Designing a minibinder for an Actinoplanes Lon protease-like protein

A surface that mixes oily patches with charged groups poses a chemical problem: a binder must cover the nonpolar side chains without cutting charges off from water and leaving them unpaired. The largely helical site considered here, on a Lon protease-like protein from Actinoplanes, is such a surface.

The target sequence, possibly a single domain: MHSLIDRCDTMAVHASAPAGGVHGEARWPGKVEISFSSGCYGQISDSEVERRLAQVIQLLWTRYLERQRAVRAEFGVHEIEDDPVRDNVFRADRDRIVAVGQSDDGRVVVSAEGIHRWRVVVADGTVRVLTERDFRAAVNTAVMRLVADQARQVLELKGRVYG

The starting minibinder, with 63 residues forming three helices and a tail: MSEARREAAEIFREAAERIRVDPEEVEKVMREAERKILELAERYGWDVKELFSSGGFSFFFFS

Predicted structure:
Amino acid sequence: MHSLIDRCDTMAVHASAPAGGVHGEARWPGKVEISFSSGCYGQISDSEVERRLAQVIQLLWTRYLERQRAVRAEFGVHEIEDDPVRDNVFRADRDRIVAVGQSDDGRVVVSAEGIHRWRVVVADGTVRVLTERDFRAAVNTAVMRLVADQARQVLELKGRVYG
Amino acid sequence: MSEARREAAEIFREAAERIRVDPEEVEKVMREAERKILELAERYGWDVKELFSSGGFSFFFFS
């Protein structure tokens, strides 16, 4: 079990927007590092940054979960259908969870519906006002807050359904 | 089994409350909760898989 935890603690997943220019890495669901191809920040409109960022975050989330399942399987840890009735209730209610996180200045808002469907909103004028470094920090904060909001709701739901 | 399930539910509730109070500690809280679940499995001598009746709360809270 120590090596399983160590493997999960050293995991990293990467993603890039299909149209290019925006890239991401995640070492934990709430620790996302966004980067831009050289010269792209400031050339891409706020709405295009929003779109590409949403794609990157969605891909990072999907790939992180896939990698986590693969690591668990490597160590023989699999999901168990122990109580199908409660498990179905949990999954149905989990799919209704809406979680939100935003940056301190409110310019970046990230939300997730059904814990898997991510959406990003970038306020008009953000790329002009924030440096690339400050924008990256705003994204990290919004994602971390979303994950905190989601995790709290999932844990509360587990307590209600299985407790 | 029902005792282990109750203990796991208390771990879940405690973690949720800590996150509510201090959302910026979410990674620390989640990692500590994972460790407590592993210790619970060891104390009961059970396969950890039997404690996670849904895949949503194995070691890694988001699956």

All structures and binding effects here are computed, and however reasonable they seem, none has been measured. Mutations always refer to the binder. Each candidate is made from the current lead, initially the starting design, and its mutations are kept only if it replaces that lead.

1. R13S with F62L is predicted to be tolerated, leaving the lead unchanged. Ser13 loses arginine's hydrogen bond to the backbone of target Gly159. Position 62 trades target Pro29 and Trp61 for Leu65 and Ile115, so one nonpolar contact may substitute for another.

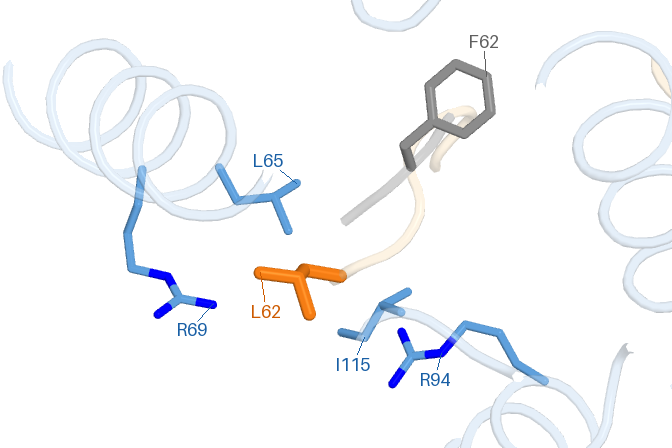
F62L near target Leu65 and Ile115, with the old binder overlaid on the new pose, the old side chain gray, the new one orange and target residues blue. Here and below, any dashes link polar atoms that lie close in one sampled model; the text counts only contacts that most of the models share.

2. The candidate carrying I19V and E27D is expected to be a weaker binder. Val19 still meets target Ala148 and Arg152, but the shorter acid at 27 gives up target Trp28 and a salt bridge to Lys31, touching Pro29 instead. Binder Val26 and Met30 also lose nonpolar contacts, which may contribute.

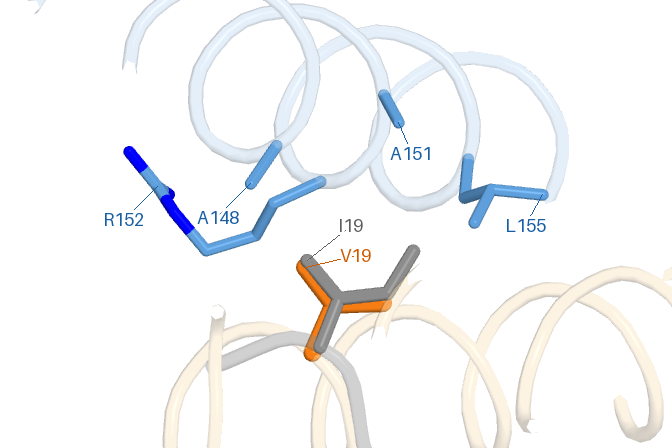
I19V beside target Ala148 and Arg152.

3. Together, F12M, A16G and E27P are predicted to be severely damaging. The original residues touch target Leu155, Lys158, Glu156, Trp28 and Lys31, but the new complex cannot be modelled reliably enough to compare contacts. Glycine and proline both tend to destabilize helices, a possible cause.

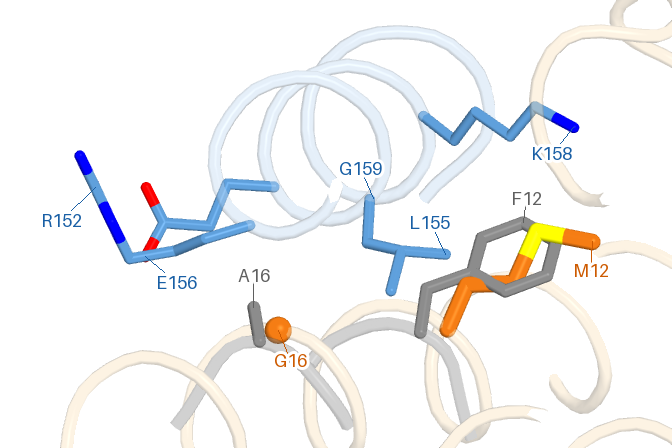
F12M and A16G with target Leu155, Glu156 and Lys158.

4. E27R plus S63P is expected to leave binding about the same. Arg27 stays against target Trp28 and forms a salt bridge with Asp9 in place of the one with Lys31, so either charge can apparently find a partner. Binder position 63 remains peripheral.

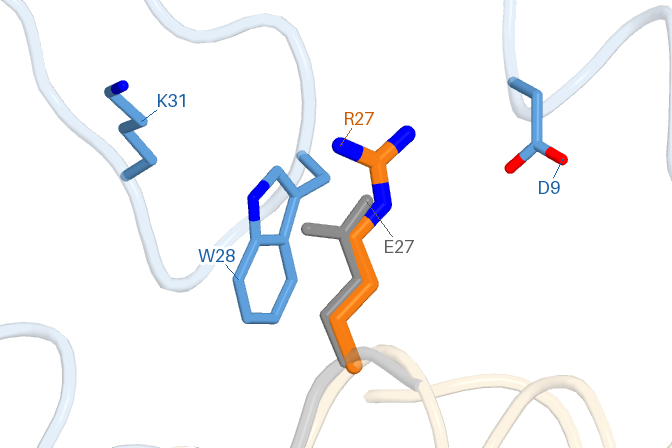
E27R among target Asp9, Trp28 and Lys31.

5. R31W, G55H and F57Q are predicted to be tolerated. Trp31 exchanges a salt bridge with target Asp9 for contact with Ile5, Cys8, Asp9 and Trp28. Binder His55 reaches target Tyr162, while position 57 stays marginal. The added packing may merely offset lost polar interactions.

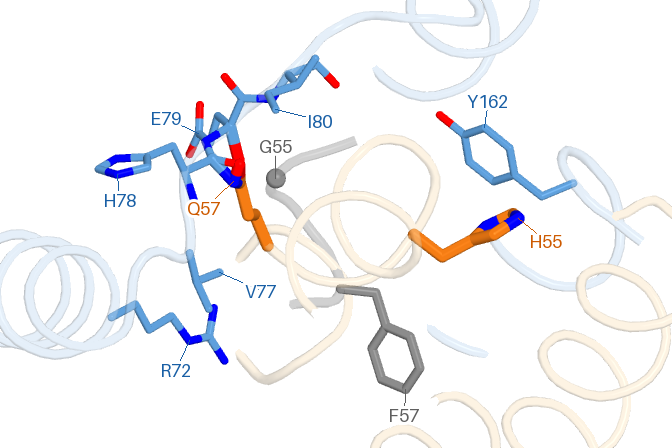
F57Q and G55H near target Glu79 and Tyr162, with the old binder overlaid on the new pose.

6. Combining P23W, R31W and F57E is predicted to be neutral. Trp23 rests against target Met144 and Arg145, where proline made little contact, and binder Trp31 repeats its earlier exchange. Glu57 pairs with target Arg69 and Arg94 but approaches the like-charged Glu79. Extra contacts need not bring a net gain.

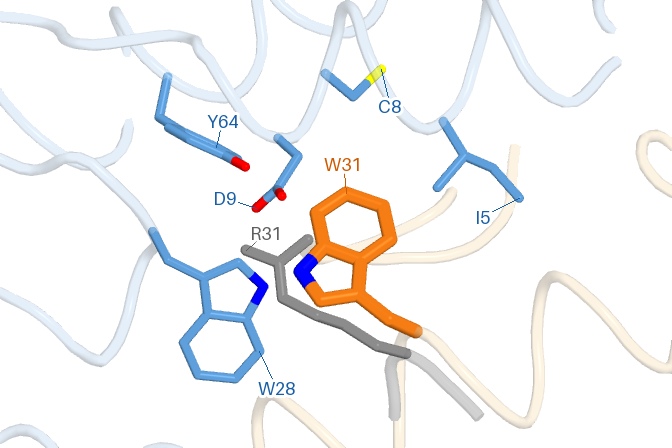
R31W beside target Ile5, Cys8, Asp9 and Trp28.

7. With E27P and G55L, a much weaker binder is expected. Pro27 keeps target Trp28 but loses Lys31, the backbone of binder Leu55 hydrogen-bonds to target Lys158, and the pose shifts. Candidate 3 shares Pro27, suggesting that proline, which lacks a backbone amide hydrogen, disturbs the second helix. Neither candidate isolates it.

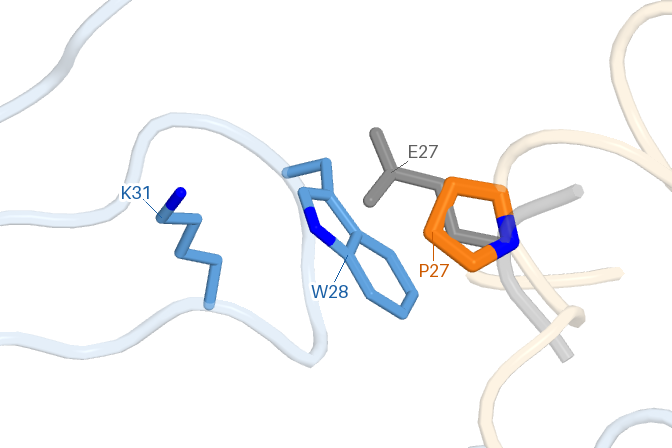
E27P next to target Trp28 and Lys31.

8. E34Q with G56A is predicted to be advantageous, and this candidate becomes the current lead. Ala56 lies against target Tyr162, replacing glycine's backbone hydrogen bond to Lys158. Previously unengaged, position 34 now grazes target Ile5. Binder Ser54, Phe61 and Phe62 also gain contacts, so a better-seated tail may explain the pair's effect.

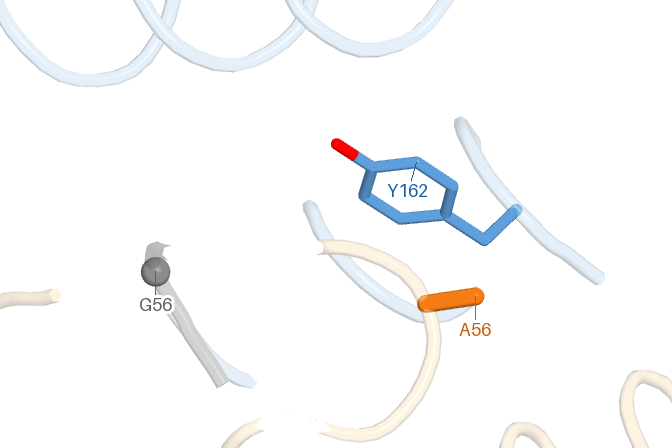
G56A beside target Tyr162, with the old binder overlaid on the new pose.

9. Adding V26L, E27G and G55P is expected to give a stronger binder, and all three join the current lead. Leu26 reaches target Val147 while retaining Trp28 and Ala148. Pro55 keeps a backbone hydrogen bond to target Lys158 and nestles against Asp87, Phe90 and Tyr162, perhaps also stiffening the tail. Gly27 forfeits the salt bridge to target Lys31, which thus appears dispensable.

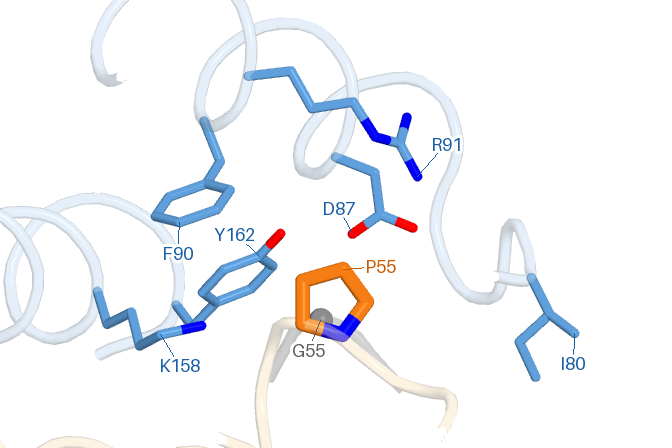
G55P among target Asp87, Phe90, Lys158 and Tyr162.

10. F52M, F60I and F61N are predicted to be damaging. Met52 keeps target Val77 but loses Met1, Leu4 and Ile5. Binder Ile60 loses target Cys8, and binder Asn61 loses target Pro29, Val147 and Ala151. Removing three rings probably leaves nonpolar surface poorly covered.

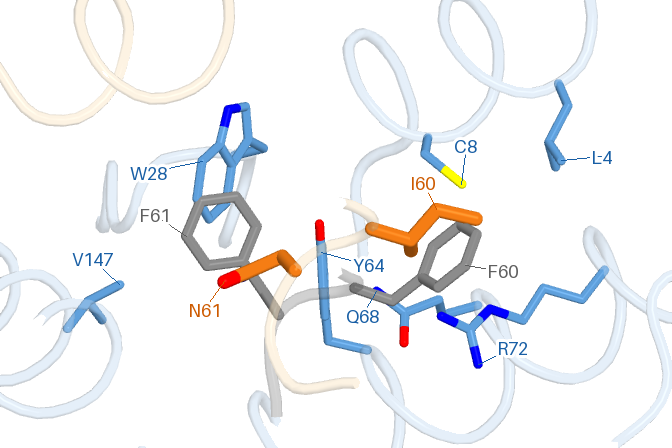
F61N and F60I with target Leu4, Cys8, Trp28, Gln68 and Val147.

11. The combination of R5I, S58F and S63N is expected to weaken binding. Ile5 in the binder still touches target Tyr162 but cannot form arginine's salt bridge to Asp83. Position 63 loses its hydrogen bond to target Arg72. These losses, with others along target Ala151 and Leu155, may outweigh the new contacts of binder Phe58 with target Gln68 and Arg72.

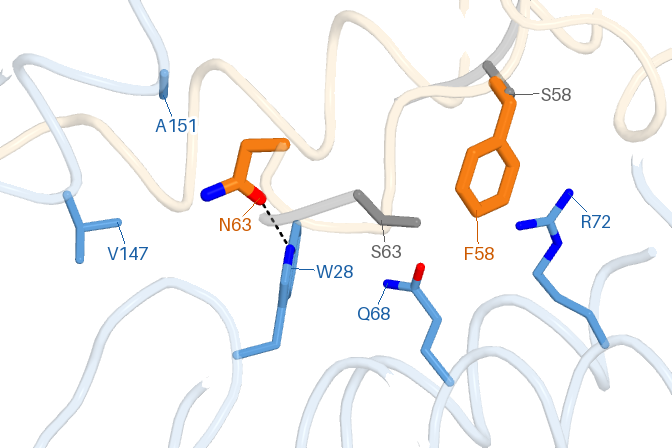
S63N and S58F with target Trp28, Gln68 and Arg72, the old binder overlaid on the new pose.

12. S54K and F61P are predicted to be tolerated, and the current lead stands. Lys54 turns a hydrogen bond with target Asp82 into a salt bridge. Pro61 loses target Pro29, Val147 and Ala151, but gains Tyr64 and preserves both the Trp28 contact and the backbone hydrogen bond to Gln68. Alongside Lys54, at least, the binder can do without an aromatic ring at 61.

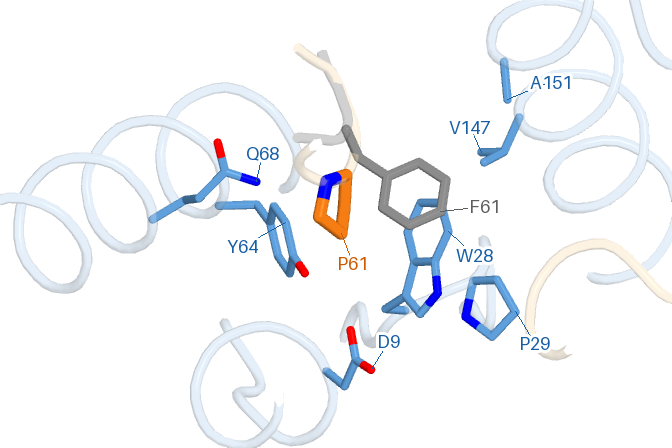
F61P near target Trp28, Tyr64 and Gln68.

13. For R5K with Q34Y, little change in binding is expected. Lys5 pairs with target Asp82 where arginine paired with Asp83, plausibly preserving attraction to this acidic loop. Tyr34 touches target Ile5 as glutamine did.

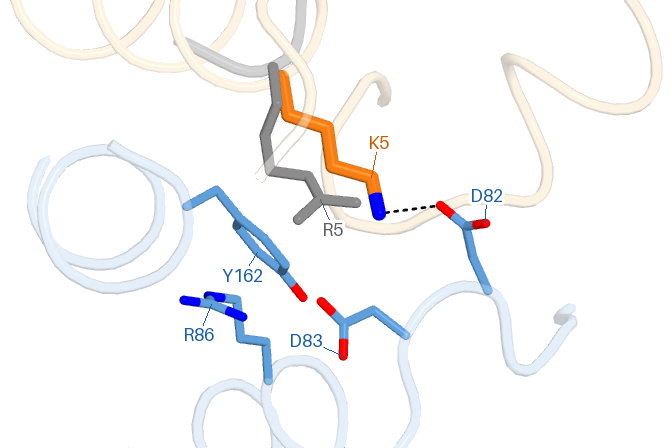
R5K beside target Asp82, Asp83, Arg86 and Tyr162.

14. A15E, F60D and S63I together are predicted to be damaging. Position 15 hardly engages the target either way. Asp60 abandons the ring's site among target Leu4, Cys8, Gln68 and Arg72, probably because a small, charged group is costly to bury there. Binder Ile63 also loses serine's hydrogen bond to target Arg72.

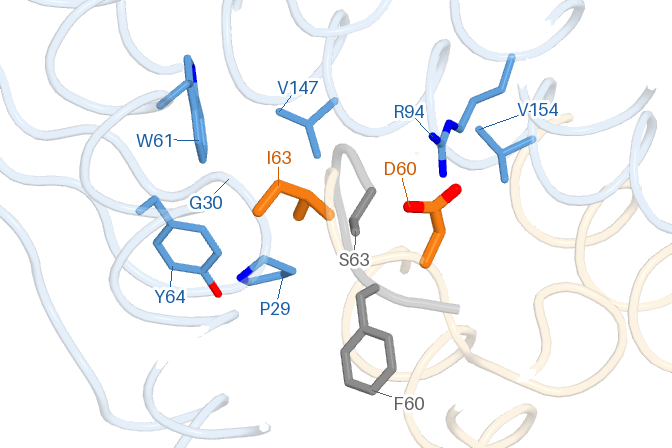
S63I and F60D with target Trp61, Tyr64 and Val154, the old binder overlaid on the new pose.

15. The candidate with K49I and P55D is expected to be a weaker binder. Position 49 moves from target Gly76 to Val77. Asp55 retains target Phe90 and Tyr162 and gains a salt bridge to Arg91, but sits near the acidic Glu79 and Asp87. Repulsion and lost proline rigidity may outweigh the new pairing.

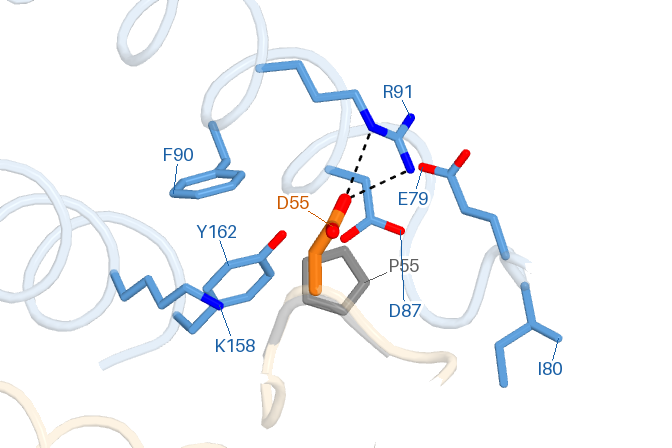
P55D among target Glu79, Asp87, Phe90, Arg91 and Tyr162.

16. Introducing A9E, V48F and F61Q is predicted to be damaging. Glu9 adds target Gly163 to its Gly159 contact, and position 48 stays on target Met1. Gln61 hydrogen-bonds to target Trp28 and the Pro29 backbone but loses Val147 and Ala151. As in candidate 10, an amide may suit this nonpolar patch poorly, though binder Arg13 also loses its hold on target Gly159.

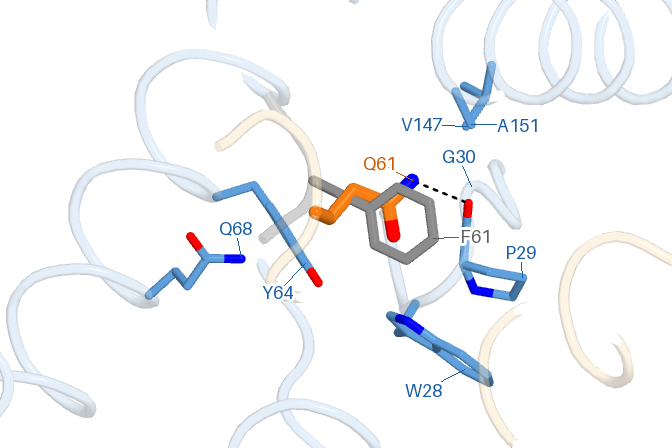
F61Q near target Trp28, Pro29, Val147 and Ala151.

The best design overall is candidate 9, which carries V26L, E27G, E34Q, G55P and G56A and is expected to be a stronger binder than the starting design.

Its sequence: MSEARREAAEIFREAAERIRVDPEELGKVMREAQRKILELAERYGWDVKELFSSPAFSFFFFS

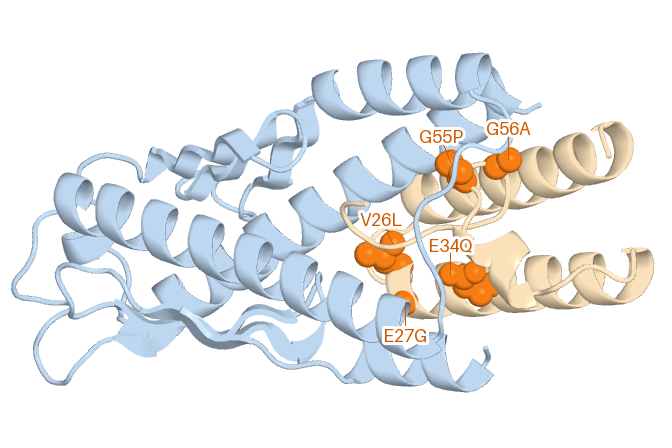
The final complex, with the target pale blue, the binder pale orange and side chains that differ from the start as orange spheres.

The predictions favor a binder whose nonpolar contacts extend from its helices through its tail, although grouped mutations make individual preferences inferences. In the helices, binder Phe12, Ala16 and Ile19 follow the target helix from Ala148 to Lys158. Binder Leu26 covers target Trp28 and Val147, and binder Phe52 covers target Met1, Leu4 and Ile5. In the tail, the favored arrangement places Pro55 and Ala56 against target Tyr162, phenylalanine at 60 against target Leu4 and Cys8, and a nonpolar residue at 61 against target Trp28. Binder Phe59 and Phe62 add further nonpolar cover.

Around these contacts, the predictions favor a positive side chain at binder position 5 for target Asp82 or Asp83, and serine at 63 for target Arg72. They argue against proline at helical position 27, an acid at 55 or 60, an amide at 61, and stripping several interface rings at once.